# A nanobody against a bacterial DM2 domain

The binder covers a largely helical face of a bacterial DM2 domain-containing protein, where aromatic and methionine side chains lie among threonines, lysines and arginines. All structures and outcomes here are computed rather than measured, with effects on binding inferred from models of the complex.

Target sequence: MTTTPKKKNSAFMRPVQVSETLAEIVGAGPMPRTEVTKKLWDYIKKHKLQDPKNKRNINPDAKLAKALGSPQPIDMFKMTSKISQHLKEPTAAPAR

Starting nanobody (VHH): EVQLVESGGGLVQAGGSLRLSCVASGIDYDLMFMAWYRQPPGNERDWVATIFDDETEYADSVKGRFTVSRDNAKNTLYLQMNSLEPEDTATYYCWDRILRIWGQGTLVTVSS

The two are predicted to dock like this:
Amino acid sequence: MTTTPKKKNSAFMRPVQVSETLAEIVGAGPMPRTEVTKKLWDYIKKHKLQDPKNKRNINPDAKLAKALGSPQPIDMFKMTSKISQHLKEPTAAPAR
Amino acid sequence: EVQLVESGGGLVQAGGSLRLSCVASGIDYDLMFMAWYRQPPGNERDWVATIFDDETEYADSVKGRFTVSRDNAKNTLYLQMNSLEPEDTATYYCWDRILRIWGQGTLVTVSS
């Protein structure tokens, strides 16, 4: 009996649980990672959290600061790494 | 099934240009958070560029020469490579950071 593992990307398409702090931003899970990212970005744009002089920098509001663990401005690419803690992702994936 | 397929690689003279494409299939979203990596022969995979929404970031070694862009109507990510140098020789991969998937790669060879 031959069992060949089928490698599919479906694991990352599965809905994930969302922490309570992140849920105040993106809504309660479960939801797919793509939806989490879209809702996070919609929130940032709706609340004008991008620095108008440097759109790569995010100035967190109170809710986002709680999810990030810091009120300090953060580069948008680094912000996604911190948010992944709330989605329980494998640590081996490239951060950048 | 979700797949990323790179194309546009080939042999080019130093100083030349190439445009790479990465076509996504099996997904219905905007390729919001994508990156290009490259693996020189016998070396580790190195980061090249990232695009998130409309913002981009580049490795110092390619800044000013490479431009990443996206056409969501075609589900395609592009890497425009200008002023190519022999050190740019590598297999180039696209990476979807949300879905955590790699493409199969396209080989770029820059001869002097």

Residues are numbered sequentially along each chain, without an antibody numbering scheme. Every swap is in the binder, and each mutant is made from and compared with the parent, the best design up to that point.

## CDR2 and the surface around target Phe77

Under F33Y/F52Y/E57T/R97A, the interface is predicted to become weaker, and the mutant has no reliable placement. In the parent, binder Phe33 and Phe52 both cover target Phe77 and Thr80, with Phe52 also reaching Trp41 and Met76. Binder Glu57 forms salt bridges with target Arg56 and Arg96, and binder Arg97 hydrogen-bonds to the target backbone. Adding hydroxyls to a nonpolar patch may be costly, but no single swap can be blamed.

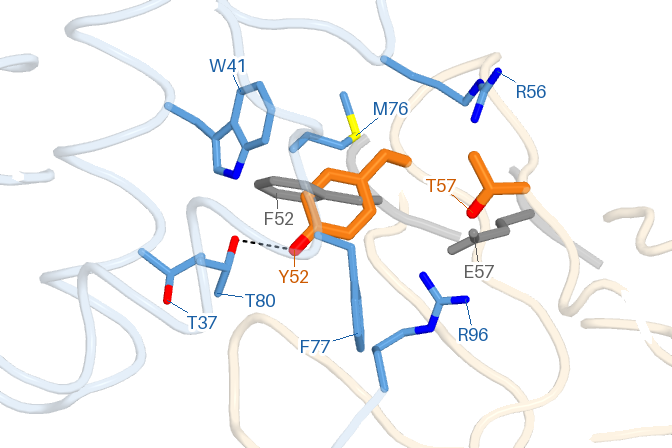
F52Y and E57T near target Trp41, Arg56 and Phe77, with old side chains in gray, new ones in orange and target residues in blue. These views use one predicted model apiece and draw its polar contacts as dashes; the text goes by what most predictions agree on, which may be fewer bonds.

For A35F/E57M, predicted binding is lower, again without a dependable model of the complex. Binder Ala35 only grazes target Arg96, and a phenylalanine there needs much more room. Methionine at 57 gives up the glutamate's salt bridges. Either change could be responsible.

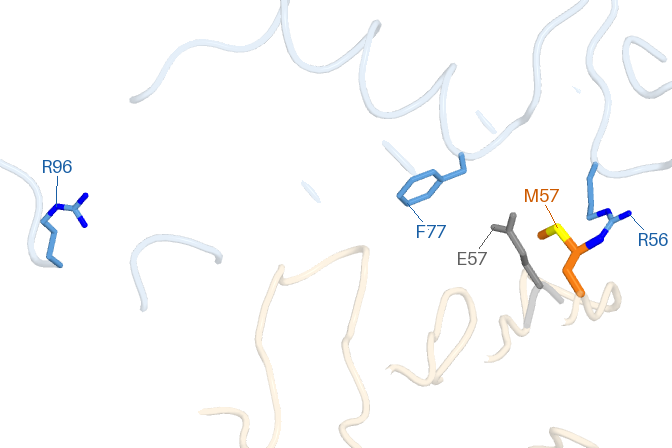
E57M beside target Arg56, Phe77 and Arg96.

The E57I mutant is expected to bind more strongly than the parent. Binder Ile57 keeps the glutamate's contact with target Arg56 and Phe77. The salt bridges go, as does the contact of binder Phe52 with target Thr80, but so does a like-charge approach to target Asp75. A compact hydrocarbon apparently suits the Phe77 ring better than a carboxylate with an acidic neighbor. E57I is carried forward.

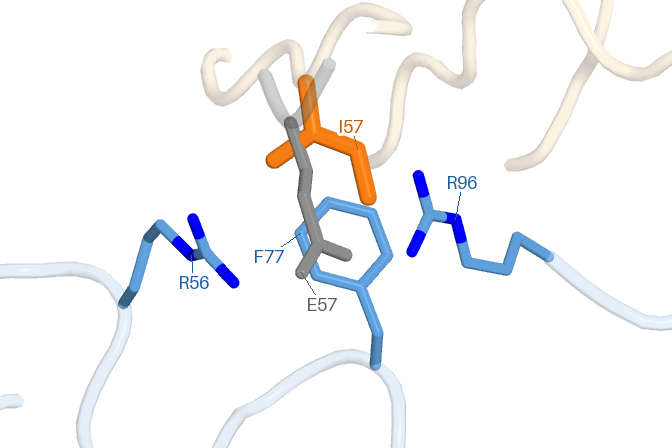
E57I with target Arg56, Phe77 and Arg96.

Under D30G/F52S/D54W/E55R, the modelled interface becomes far weaker, and no trustworthy arrangement emerges. Binder Asp30 and Asp54 make little target contact in the parent. Binder Phe52, however, spans target Thr37, Trp41, Met76 and Phe77, which serine is too small to do. Arginine in place of binder Glu55 would also bring a positive charge beside target Arg56. Both are plausible costs.

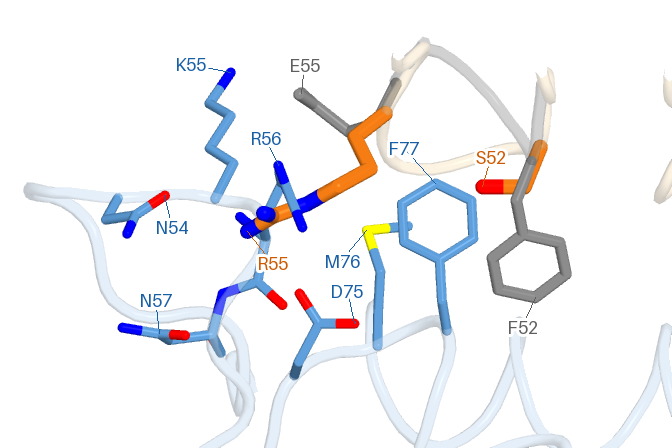
F52S and E55R laid onto the parent's pose, near target Lys55, Arg56, Met76 and Phe77.

## The helical face under CDR1, CDR2 and CDR3

For L99N, predicted binding is much lower. Binder Leu99 in CDR3 rests against target Met13 and Thr34, whereas the asparagine mutant cannot be placed with confidence. Asparagine is close to leucine in size but polar. With the surrounding loops as they are in this parent, it seems to find nothing that makes up for the lost nonpolar contact.

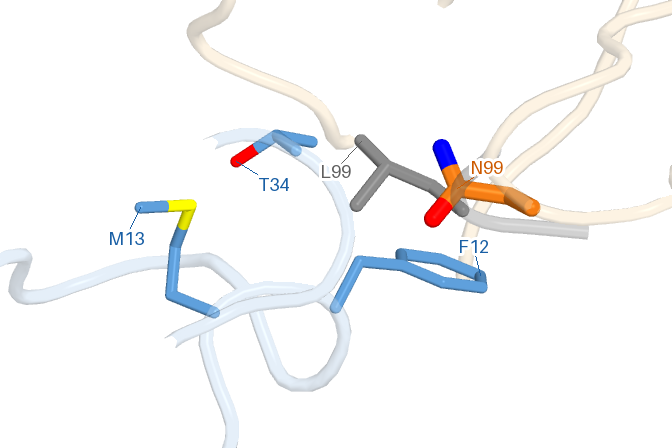
L99N next to target Phe12, Met13 and Thr34.

The F33I/F52L/E55V/R97H mutant is computed to bind more strongly than the parent, in a shifted pose. Binder Leu52 still covers target Trp41, Met76 and Phe77, while binder Ile33 keeps Thr80 but leaves Phe77. Binder Val55 touches target Met76 and Phe77, where the glutamate touched Arg56 and Met76. Binder His97, like the arginine before it, makes only glancing contact.

Elsewhere, binder Asp54 gains a salt bridge to target Lys55, and binder Asp53 loses its contact and hydrogen bond with target Trp41. Aliphatic side chains may fit well around this aromatic patch, although the gain belongs to the set as a whole. All four swaps are kept.

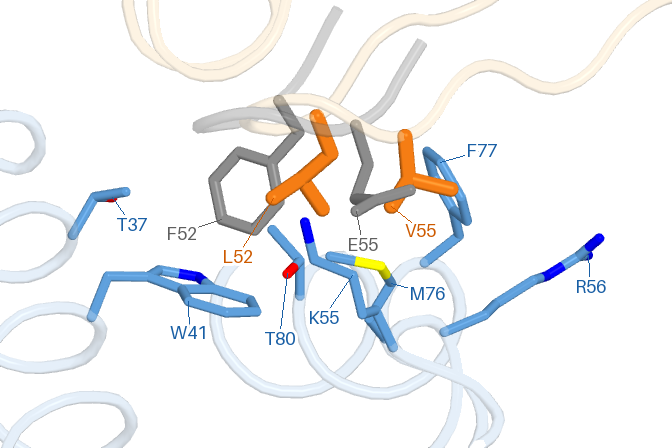
F52L and E55V against target Trp41, Met76 and Phe77.

Under T50M/I57V, the interface is predicted to be neither stronger nor weaker. Binder Met50 touches target Phe77 as the threonine did, and binder Val57 retains the isoleucine's contact with target Arg56 and Phe77. Both positions seem to allow some variation, unless the two effects cancel. The parent stays unchanged.

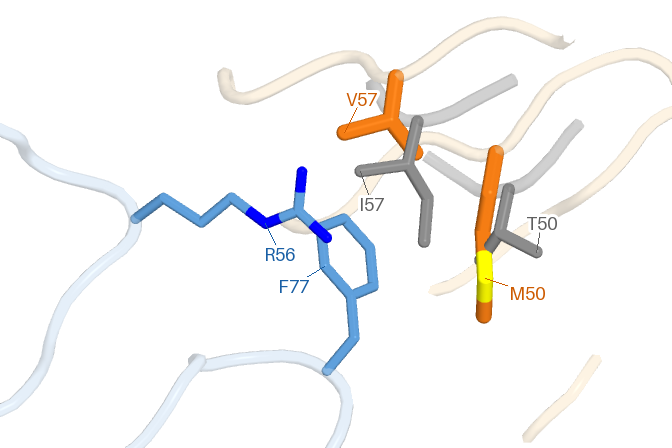
T50M and I57V beside target Arg56 and Phe77.

For D28T/L99N, computed binding is far lower, and the binder's position is uncertain. Binder Asp28 has no consistent target contact in the parent, while binder Leu99 lies against target Thr34. The result resembles that of L99N alone, suggesting that threonine at 28 does not help the asparagine settle.

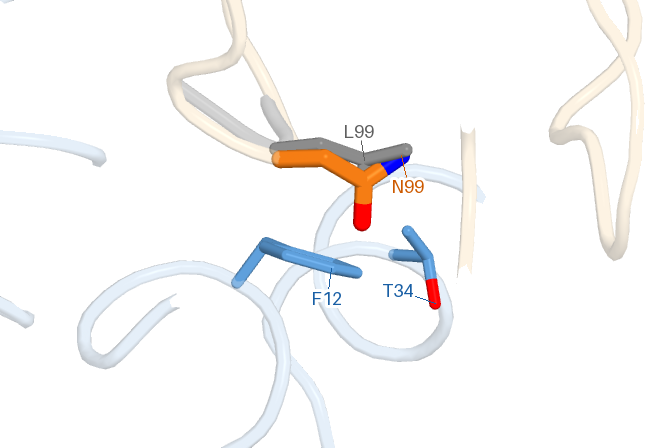
L99N overlaid on the parent's pose, with target Phe12 and Thr34.

The I33H/L52R/D53K/I98M mutant is expected to bind far more weakly than the parent and yields no credible complex. Arginine at binder position 52 would put a charge among target Trp41, Met76 and Phe77. Lysine at 53 turns a salt bridge with target Lys45 into a potential repulsion. The other swaps replace binder Ile33, on target Thr80, and binder Ile98, on target Arg33, Thr34 and Thr37. The charge changes are likely but unproven causes.

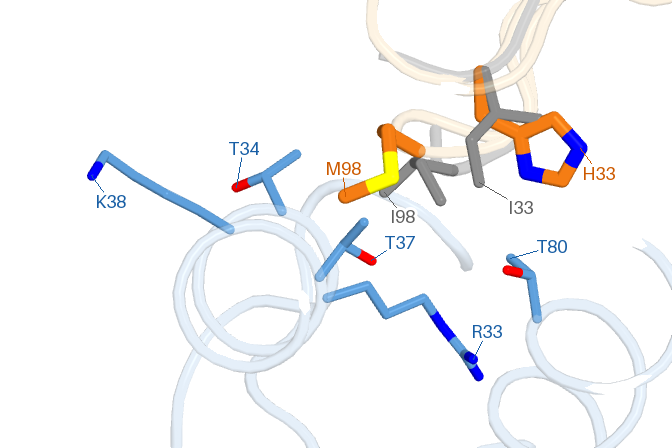
I33H and I98M laid onto the parent's pose, near target Arg33, Thr34, Thr37 and Thr80.

Under I57D/I98T/L99R/R100D, the predicted interface becomes much weaker, with no well-defined binding mode. Binder Asp57 returns a carboxylate to the vicinity of target Phe77. In CDR3, polar side chains replace binder Ile98 and Leu99, which both touch target Thr34, and binder Arg100 can no longer supply its hydrogen bond to target Ser84. So much changes that the costs cannot be separated.

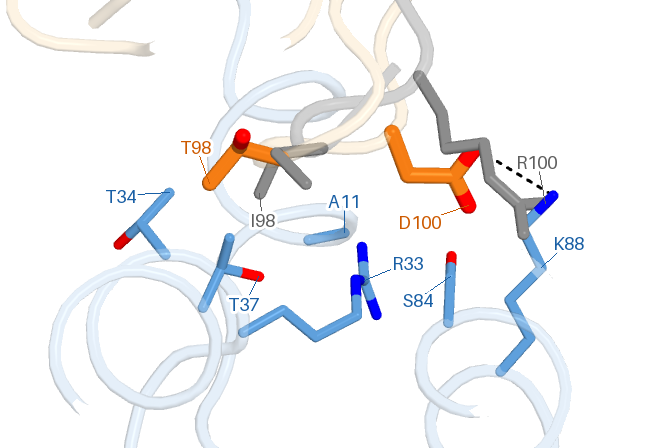
I98T and R100D near target Arg33, Thr34, Thr37 and Ser84.

For M32L/L99N, modelled binding is much lower, and the pose shifts. Binder Leu32 keeps the methionine's contact with target Trp41 and adds Thr37. Binder Asn99 touches target Phe12 instead of Thr34 and shows no hydrogen bond to the target. An amide lying against an aromatic ring without a polar partner is probably a poor exchange for leucine.

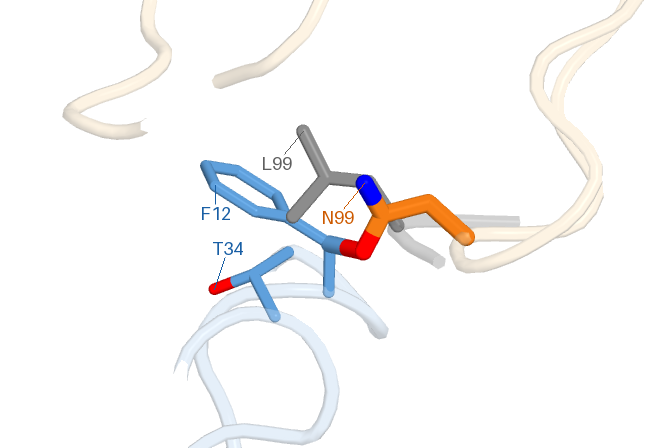
L99N with target Phe12 and Thr34.

The Y29N/L52I/L99G/R100V mutant is predicted to bind far more weakly than the parent, and its placement is unreliable. Binder Tyr29 and Leu99, which both contact target Thr34, are cut back together. Valine at 100 cannot reproduce the arginine's hydrogen bond to target Ser84. Isoleucine at 52 stays nonpolar but branches closer to the backbone, which may alter the fit against target Trp41, Met76 and Phe77.

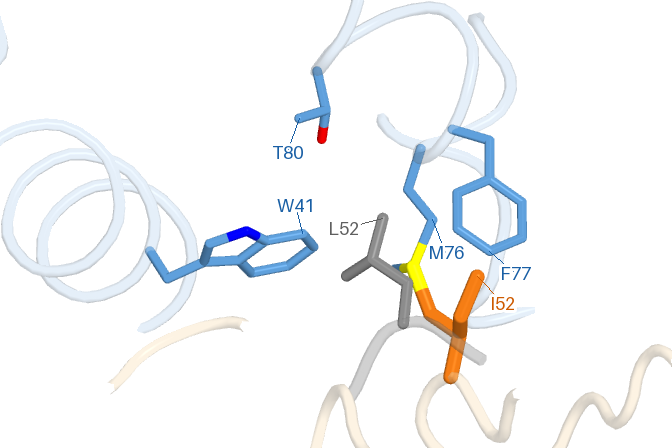
L52I among target Trp41, Met76, Phe77 and Thr80.

Under I51Y/I57R, the interface is expected to become far weaker. Binder position 51 only brushes target Phe77, before and after. Binder Arg57 keeps the isoleucine's contact with target Arg56 and Phe77, but now sets a positive charge close to that of Arg56. This repulsion may outweigh a new hydrogen bond between binder Asp53 and target Gln50, though the bulky tyrosine could also contribute.

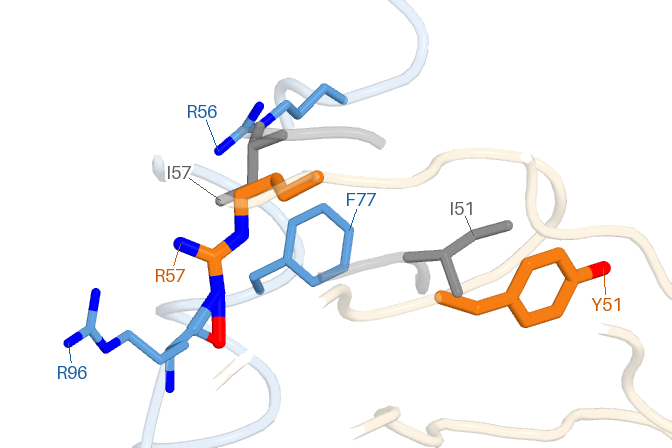
I51Y and I57R near target Arg56, Phe77 and Arg96.

For Y29I/L99N, predicted binding is higher, and the binder shifts on the target. Binder Ile29 makes no steady contact, vacating the tyrosine's place on target Thr34. Binder Asn99 now hydrogen-bonds to Thr34 and touches target Met13. In CDR1, binder Asp28 gains a salt bridge to target Lys38, and the backbone of binder Asp30 hydrogen-bonds to the same lysine. Binder Leu31 takes over from Met32 on target Trp41, while binder Ile98 leaves Thr34.

Every earlier mutant with Asn99 retained Tyr29 and was predicted to be far weaker. Removing the ring plausibly lets the loops resettle so that the amide finds a partner. Y29I is not tested alone, so its own share is unknown. Both swaps are carried forward.

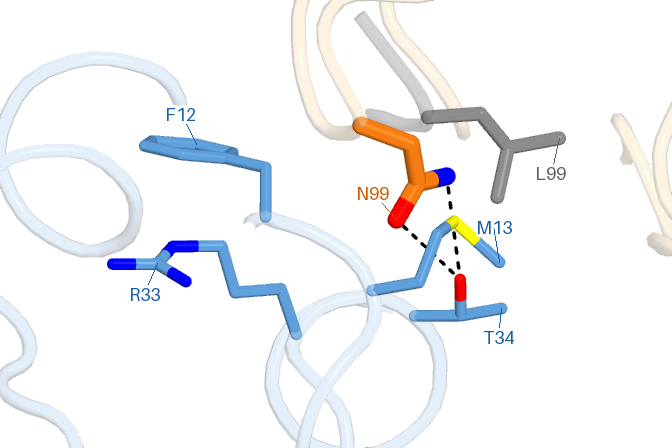
L99N beside target Phe12, Met13, Arg33 and Thr34.

## The central patch and its rim

The I33A/T50N/L52M/R100G mutant is computed to bind far more weakly than the parent, in an altered pose. In this parent, binder Ile33 reaches target Phe77, Thr80 and Ser81, but alanine keeps only Thr80. Binder Met52 loses the leucine's contact with Thr80, binder Asn50 stays on Phe77, and binder Gly100 gives up the arginine's contact with target Phe12.

CDR1 also loses its backbone hydrogen bond to target Lys38 and its contacts with Trp41 and Thr37. Binder Ile98 gains contact with target Thr80 and a backbone hydrogen bond to Ser84, which apparently cannot offset the thinner coverage elsewhere.

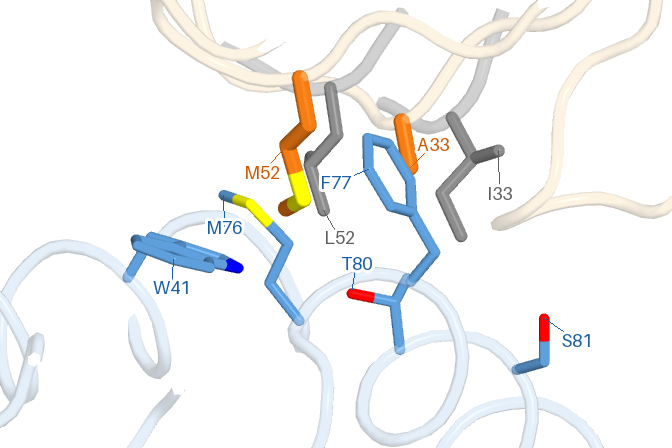
I33A and L52M with target Trp41, Met76, Phe77, Thr80 and Ser81.

Under D30N/I98L, the modelled interface becomes much weaker, and the pose moves. Binder Asp30 holds target Lys38 through a salt bridge and a backbone hydrogen bond, and the neutral asparagine keeps neither. Binder Leu98 touches target Thr80, where the isoleucine lay against Arg33 and Ser84. The hydrogen bond from binder Asn99 to target Thr34 is lost, as are binder contacts with target Ser81 and Phe12. Although both swaps look conservative, together they seem to unseat CDR1 and CDR3.

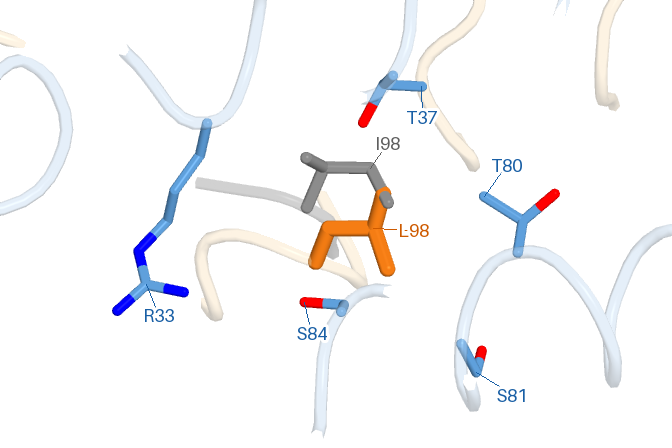
I98L near target Arg33, Thr80 and Ser84.

For D28R/R100N, expected binding is far lower, and no convincing complex results. Binder Asp28 pairs with target Lys38 in the parent, so arginine would replace attraction with repulsion. Asparagine at 100 is probably too short to lie along target Phe12 as the arginine does. Either loss could matter.

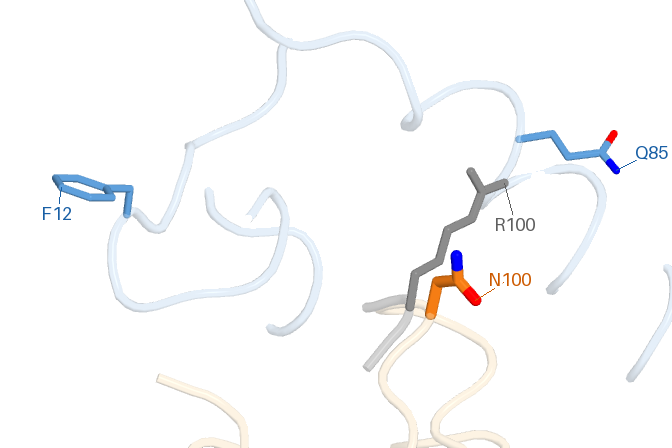
R100N with target Phe12 and Gln85.

The I57Y mutant is predicted to bind far more weakly than the parent and cannot be positioned reliably. Binder Ile57 sits against target Arg56 and Phe77. Tyrosine could in principle stack with either, but this single swap suggests that the site does not accommodate a large, rigid ring.

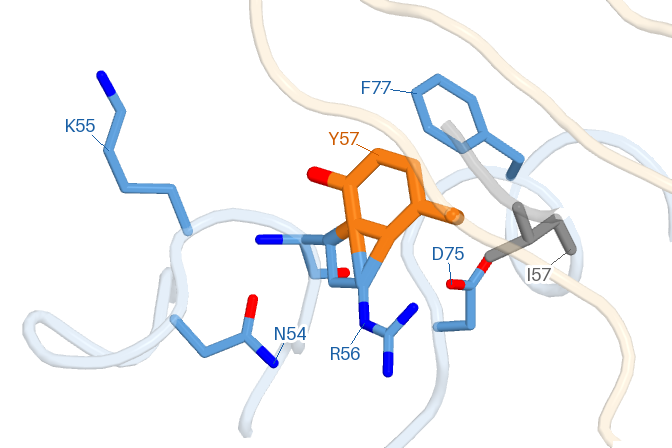
I57Y near target Arg56, Asp75 and Phe77.

## What the predictions favor on this target

The best design carries Y29I/F33I/F52L/E55V/E57I/R97H/L99N. Its predicted binding is far stronger than that of the starting nanobody, and its interface is modelled with confidence.

Best design: EVQLVESGGGLVQAGGSLRLSCVASGIDIDLMIMAWYRQPPGNERDWVATILDDVTIYADSVKGRFTVSRDNAKNTLYLQMNSLEPEDTATYYCWDHINRIWGQGTLVTVSS

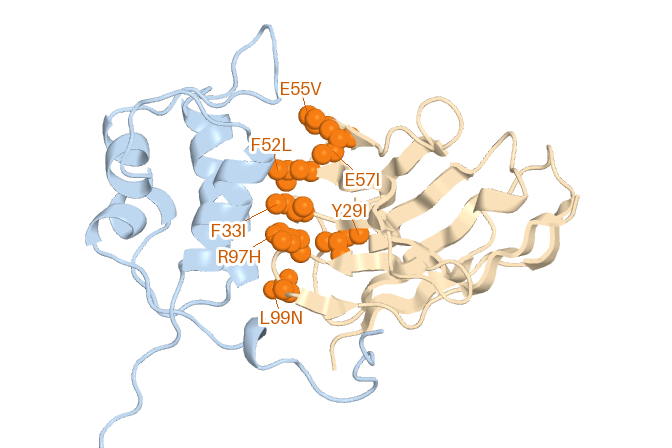
The whole final complex, with the target in pale blue, the binder in pale orange and side chains that differ from the start as orange spheres.

The predictions favor aliphatic coverage of target Trp41, Met76, Phe77 and Thr80, supplied by binder Leu31, Ile33, Leu52, Val55 and Ile57. The evidence is clearest at binder position 57, where isoleucine improves on glutamate and tyrosine does much worse, while valine appears tolerated alongside T50M.

Around this patch, the models favor acidic side chains facing the target's lysines: binder Asp28 and Asp30 at Lys38, Asp53 at Lys45, and Asp54 at Lys55. In CDR3, binder His97 hydrogen-bonds to target Ser81 and Gln85, binder Ile98 lies against target Arg33 and Ser84, and binder Arg100 covers target Phe12. Binder position 99 depends on its surroundings. Leucine is preferred while Tyr29 is present, and asparagine is favored only together with Ile29, when it can hydrogen-bond to target Thr34.

The changes to avoid are positive charges facing target Lys38, Lys45 or Arg56, polar or very small side chains at binder positions 33 and 52, and the loss of Arg100. These cautions come from mutants with several swaps, so they are less certain than the predicted preference for a compact, nonpolar side chain at 57.